# An antibody Fv against N-formylglutamate amidohydrolase

The target is an N-formylglutamate amidohydrolase from Cytophagales, possibly a single domain of the enzyme. Its site combines the N-terminal segment, nearby loops, and helical surfaces leading into the C-terminal tail.

Target sequence: MFAGADTILMSHRGWDPGALNLAKYLARQLEAPLFIQKASRLLIEMNRSLYNKELFSEFTTNIEQRLKDHLLEKYYYPYRTEVEQKIAEYINQGSPVLHLSVHTFTPVLNGIIRTVDIGLLYDDARLAEKRFCEEWKLRLNAELTESVIMLNCPYNGADDGFTTYLRTKFQENDYLGIELEINQKHNDTPEMKQIKEALVYSLSPFIYR

Starting Fv: VH: QVQLQESGPGLVAPSQSLSITCTVSGFSLTSYHVNWVRQPPGKGLEWLGMITSSGSTFYNSALKSRLSISKDNSKSQVFLKMNSLHTDDTARYYCARLDWGYFDYWGQGTTLTVSS VL: DIVLTQSPASLSASVGETVTITCRASGNIHSALAWYQQKQGKSPQLLVYYNKVLADGVPSRFSGSGSGTQYSLKINSLQPDDFGSYYCQHYYRGIVTFGGGTKLEIK

This is the structural model for those sequences.
């Protein structure tokens, strides 16, 4: 039973075009801490587990192991540990956490046009996350009548990712790990202004500050 | 079944204090927010304040100096206190559950008359 | 703080008619508006939330519309049970605001 959060926490996927700017806007408007991936352009995917083949990009997959270890020590571990510790602090103080991980996706992938405008990604095995995303979708649809808003689309929120890792650390009544996916076709458009305002106002009833 | 039920004194003299209790069942006060709303006879709804699941409080700015909302989670009770009563405080007082910014369940309300 | 202005303050209508009640906000509320029905002597009941979403058990003859600062509740084919008072409501960051109400009376 997760009717609202005293604490919302923001992160972003480091090399998704537009994700950082959106995360900054949301964090400012919702007065939420924002965790920024300092190496988002440096070719290590902090949103993947250590065993995932996509941990290192096409630009770094073939570098020396010593340099890979350096990227992990300098960027990967400090970032993931800092976020995890902050969530644990809030939960230990009795404050349930809503974590929004801000992502964007390409409008075309492998020749397929993706018509989803906004994806709300969660773990279907966590009823608290499912209820939150269903309610959020209803509110977003009421404001954004022309937008295609989908649950667990274009990706599944239970796939390998930072929120999936954090769910292994925290119970569903203490932590909601939600990935917000925005279609990159909206980057730098008037439609993005409408989307980001709707995101703020639709979440405000869930946040008590 | 979600239920909220108000109980209060019914009649109070001016300048005295009001204490009304909202007893809830079918949900936990640690999981939902409860608000107080009043309605003078023949008039509209006026929001008084809220206590959140975590115990934070919010008040109607016009009444803030006279209001106090508290709760006892173990007894499933929310309390409204209002000081320095006026005849204008005569109204039906409701408690209501807030879910995502809207009131999904209301109590029956209890009538307070402020009269000498 | 947002101010909500409802109009009309009262109206009379017959069973079977269609009526529209309006709610104007003093600033953009981004569809964060609910509608409540209050029958004589009863508590308010949620009809519509977030402008357009019908609460459970509310018949489809009720509908919300509008955007920005202008919102409406439409009631098609009025039934005897629909007479009473209607209120709009906004919530933002811990503060709740109600409109002044609209009393719908049988002609």

All structures and effects on binding described here come from prediction, not from experiment. Numbering runs sequentially along each chain. Antibody residues are marked VH or VL, and unmarked residues belong to the target. Each round edits the running best and is compared with it.

## CDR-L3 and CDR-H2 around the chain ends

Round 1 makes VL Y92->K, and the modelled interface deteriorates sharply. The tyrosine in CDR-L3 rests against Y201 and S204, whereas the lysine variant yields no reliable binding arrangement. A flexible, charged chain is probably a poor substitute for a ring here. The starting design remains the running best.

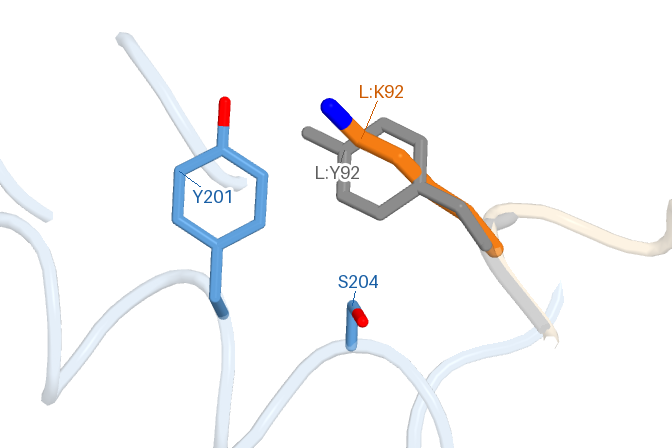
VL Y92->K overlaid on the earlier pose near Y201 and S204, with the old side chain gray, the new one orange and target residues blue. In every panel, a dashed line is a polar contact in that particular model; the text goes by what most predictions agree on, which may be fewer bonds.

Round 2 tries VH F58->Y, and predicted affinity holds level. Either ring in this CDR-H2 position lies against Y208. The added hydroxyl hydrogen-bonds to the Y208 backbone, but VH H33 loses its own bond to that residue, so the changes may cancel. The phenylalanine stays.

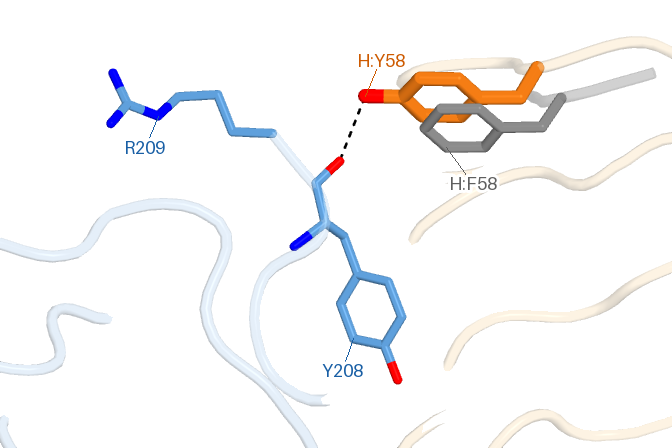
VH F58->Y beside Y208 and R209.

With VH S53->I in round 3, the variant outperforms the running best in silico. The serine has no stable partner, while isoleucine reaches P96, whose nonpolar ring suits a branched hydrocarbon. Elsewhere, VH S31 gains a backbone hydrogen bond with A3 and VL R93 settles against E31, although the bonds from VH H33 to Y208 and VH W100 to R139 disappear. The new hydrophobic contact plausibly drives the gain, and the edit is carried forward.

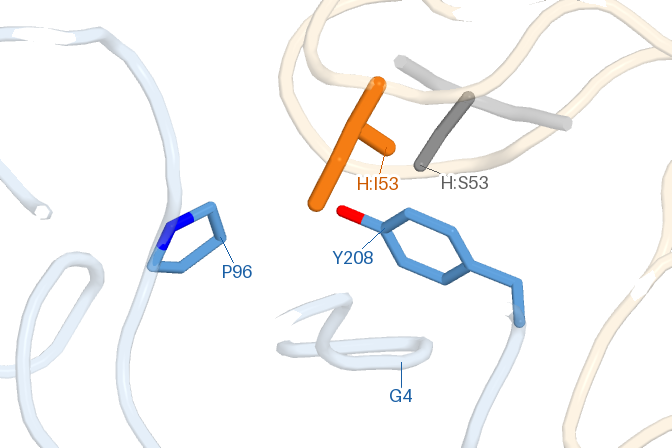
VH S53->I with G4, P96 and Y208.

## The helical face and C-terminal tail

Round 4 introduces VH W100->Q, and predicted affinity falls. This CDR-H3 tryptophan spans F132, E135, W136, R139, L203 and F206; glutamine retains only F206. A smaller, polar side chain apparently cannot cover so broad a patch, and new VL contacts with E143, E197 and V200 do not compensate. Tryptophan is retained.

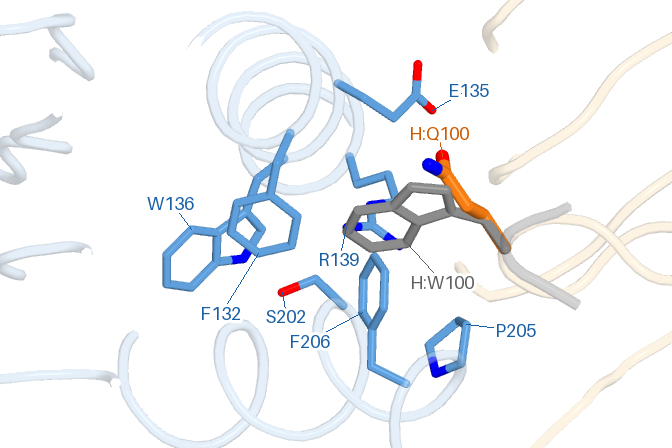
VH W100->Q among F132, E135, W136, R139, S202, P205 and F206.

After VL R93->K in round 5, the modelled interface is essentially as good as before. Arginine forms a salt bridge with E31 and hydrogen-bonds to the backbones of Q29, L30 and R209. Lysine keeps just the Q29 bond, while VH W100 gains bonds to R139 and S202. Either these offset the loss or the arginine network contributes less than it appears to. The edit is not adopted.

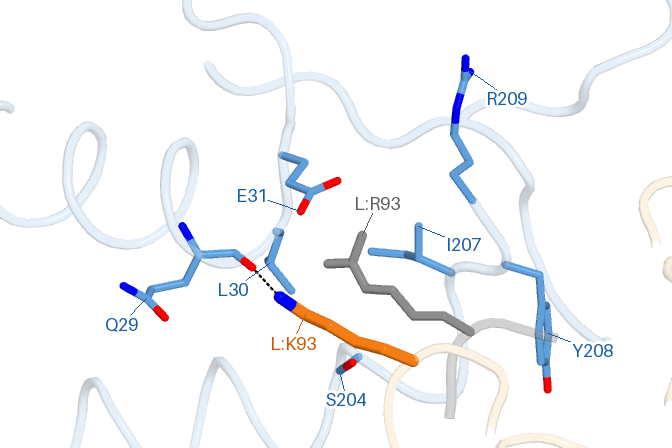
VL R93->K near Q29, L30, E31 and R209.

Round 6 brings VH G101->R, which underperforms badly in silico. The CDR-H3 glycine makes a backbone-to-backbone hydrogen bond with P205; with arginine, no dependable pose emerges. So close an approach probably leaves little room for a side chain, and nearby R139 may repel the added charge. Glycine stays.

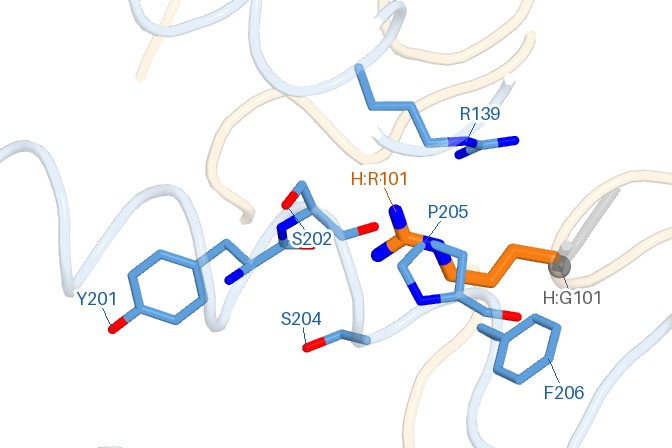
VH G101->R overlaid on the earlier pose near R139, P205 and F206.

## CDR-H1 at the N-terminus

In round 7, VH Y32->H leaves predicted affinity about unchanged. Both rings sit against A3, suggesting that this small methyl group is served equally by either. Minor contacts shift elsewhere without net benefit, and the running best keeps its tyrosine.

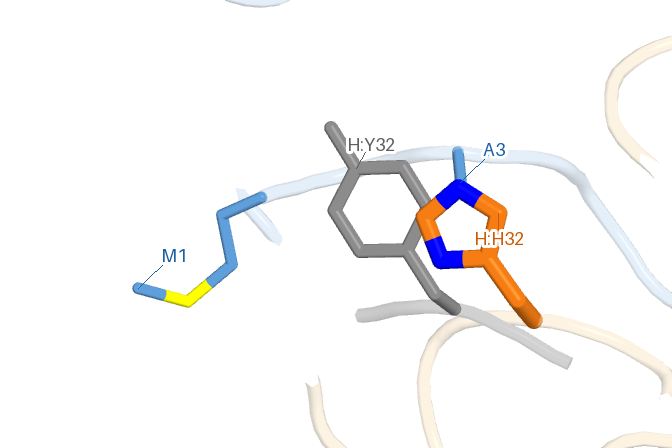
VH Y32->H beside M1 and A3.

## CDR-L3 and CDR-H3 along the helices

Round 8 makes VL Y91->F, and the modelled interface improves. Tyrosine contacts P205 and Y208 and hydrogen-bonds to the I207 backbone. Phenylalanine gives up that bond but stays against Y208. New interactions appear around it: a VH D99 salt bridge with R131, a VL Y50 hydrogen bond to E143, and a backbone bond between VL G94 and Y208. Removing the hydroxyl may let the loops seat more favorably. This variant becomes the running best.

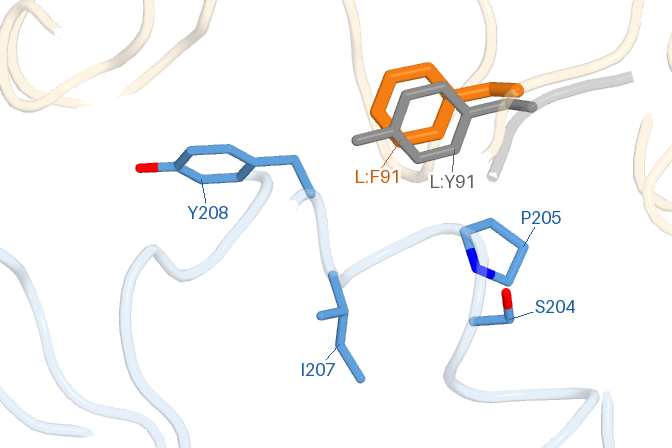
VL Y91->F with S204, P205, I207 and Y208.

Predicted affinity rises with VH Y102->R in round 9. The CDR-H3 tyrosine only grazes R139 and P205, whereas arginine forms a salt bridge with E135. Trading a little-used ring for a complementary charge is the likely benefit, and the edit is kept.

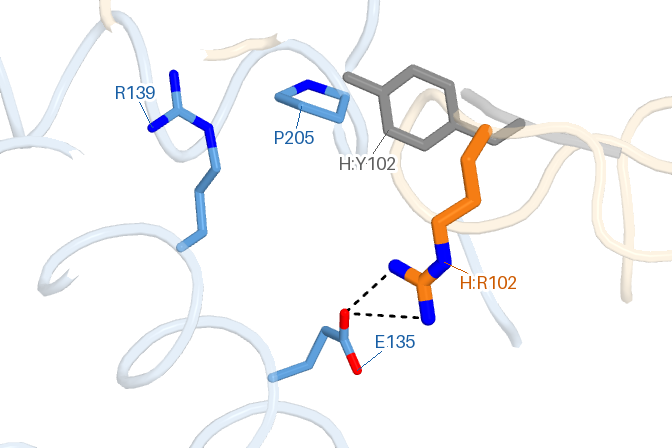
VH Y102->R near E135, R139 and P205.

Round 10 tests VH D99->G, which underperforms in silico. Aspartate pairs with R131, while glycine merely brushes A3, and VH S31 also loses a hydrogen bond to the M1 backbone. The missing charge, a looser CDR-H3, or both could account for the decline. Aspartate remains.

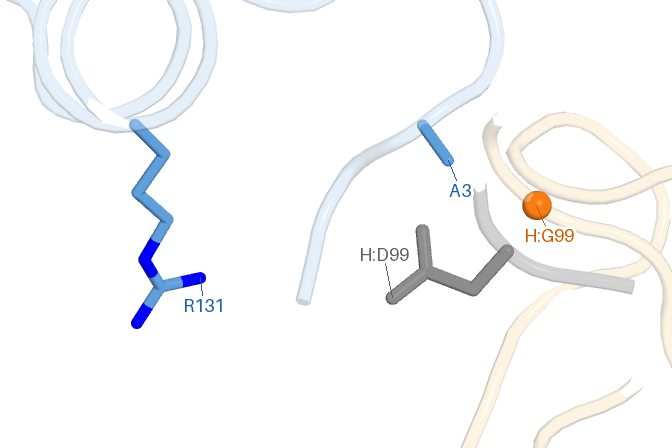
VH D99->G with A3 and R131.

For VL Y92->F in round 11, predicted affinity barely moves. Phenylalanine only skims S204, where tyrosine lies against both Y201 and S204, and VH W100 regains its backbone bond to R139. Read alongside round 1, this suggests that the hydroxyl is dispensable and that keeping a ring, or avoiding a positive charge, matters more. The running best is unchanged.

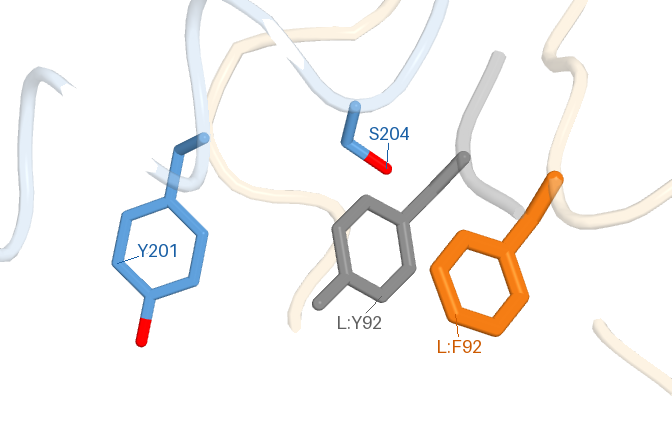
VL Y92->F beside Y201 and S204.

## The rim and center of the site

Round 12 combines VH S31->I + VH S54->R + VL Y49->N + VL V53->I, and the modelled interface improves. In CDR-H1, VH I31 trades serine's hydrogen bond to M1 for nonpolar contact with M1 and F2, preserving the backbone bond with A3. VH R54 replaces a hydrogen bond to D6 with a salt bridge and also bonds to S95.

The framework residue VL N49 hydrogen-bonds to R139, where tyrosine had only grazed E135. In CDR-L2, VL I53 reaches L138 and R139, whereas valine by this stage has no persistent contact. Meanwhile, VH R102 loses its bridge to E135. The whole set is carried forward, though this round cannot credit any single edit.

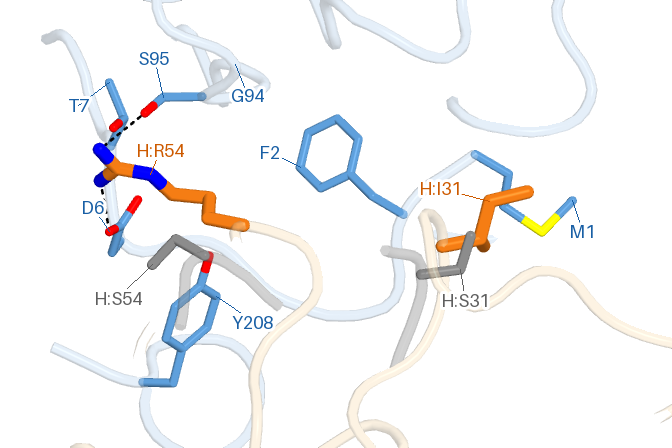
VH S54->R and VH S31->I near M1, F2, D6 and S95.

Round 13 applies VH R54->S, and the variant performs comparably in silico. The salt bridge and the S95 contact give way to a simple hydrogen bond with D6. Arginine therefore seems unnecessary for the previous gain, perhaps because water weakens a charge pair at the rim. The running best keeps VH R54.

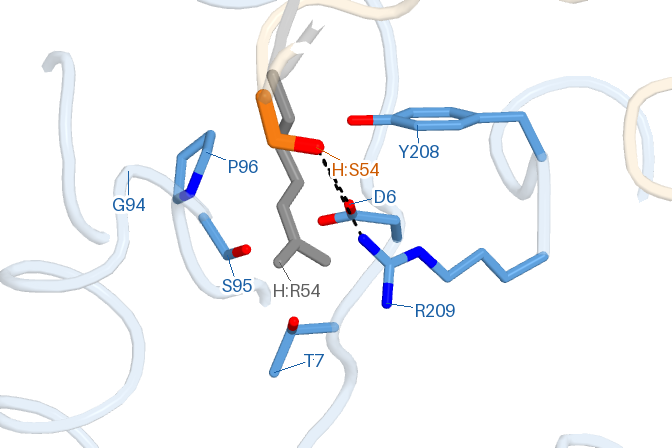
VH R54->S with D6, S95 and P96.

Round 14 joins VH I53->S + VH W100->P + VL F91->A + VL R93->K, and predicted affinity falls steeply. The Fv adopts a different pose. VH P100 meets E143, A198 and Y201 instead of the tryptophan's broad patch. VH S53 leaves P96 and brushes E146, VL A91 leaves P205 and Y208 and skims A142, and VL K93 moves from Q29 and E31 to N141. Shrinking several hydrophobic side chains together probably unseats the antibody, but their shares cannot be separated. None of these edits is kept.

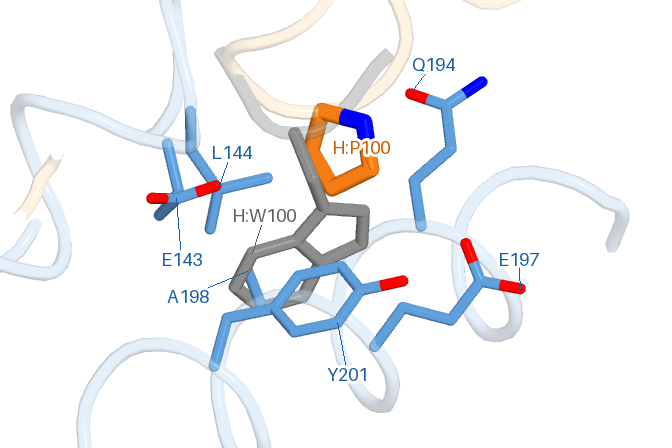
VH W100->P with the old binder overlaid on the new pose, near E143, A198 and Y201.

## The complete interface

The best design overall comes from round 12 and far outperforms the start in silico, with a confidently modelled interface. It carries VH S31->I + VH S53->I + VH S54->R + VH Y102->R + VL Y49->N + VL V53->I + VL Y91->F.

Final Fv: VH: QVQLQESGPGLVAPSQSLSITCTVSGFSLTIYHVNWVRQPPGKGLEWLGMITIRGSTFYNSALKSRLSISKDNSKSQVFLKMNSLHTDDTARYYCARLDWGRFDYWGQGTTLTVSS VL: DIVLTQSPASLSASVGETVTITCRASGNIHSALAWYQQKQGKSPQLLVNYNKILADGVPSRFSGSGSGTQYSLKINSLQPDDFGSYYCQHFYRGIVTFGGGTKLEIK

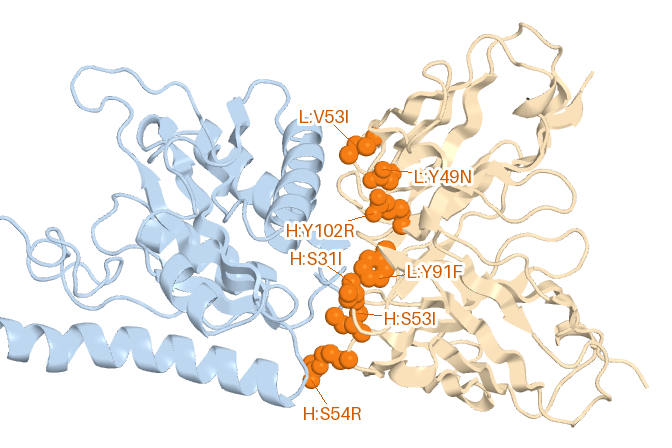
The final complex, with the target pale blue, the binder pale orange and side chains that differ from the start as orange spheres.

The predictions favor a large aromatic at VH 100 over the patch around F132, W136 and F206, with glycine at VH 101 against P205. They favor rings around Y208, including phenylalanine over tyrosine at VL 91, and a hydrophobic side chain at VH 53 for P96. Isoleucines at VH 31 and VL 53 and asparagine at VL 49 are supported only as a group.

Aspartate is preferred to glycine at VH 99, and arginine to tyrosine at VH 102, although neither salt bridge is evident in the final model, where VH R102 lies near the like charges of R131 and R139. VH 32, VH 54, VH 58 and VL 93 tolerate the alternatives tried, and VL 92 accepts tyrosine or phenylalanine. The changes to avoid, by these predictions, are lysine at VL 92, a bulky charged residue at VH 101, and stripping away the hydrophobic side chains that hold the site together.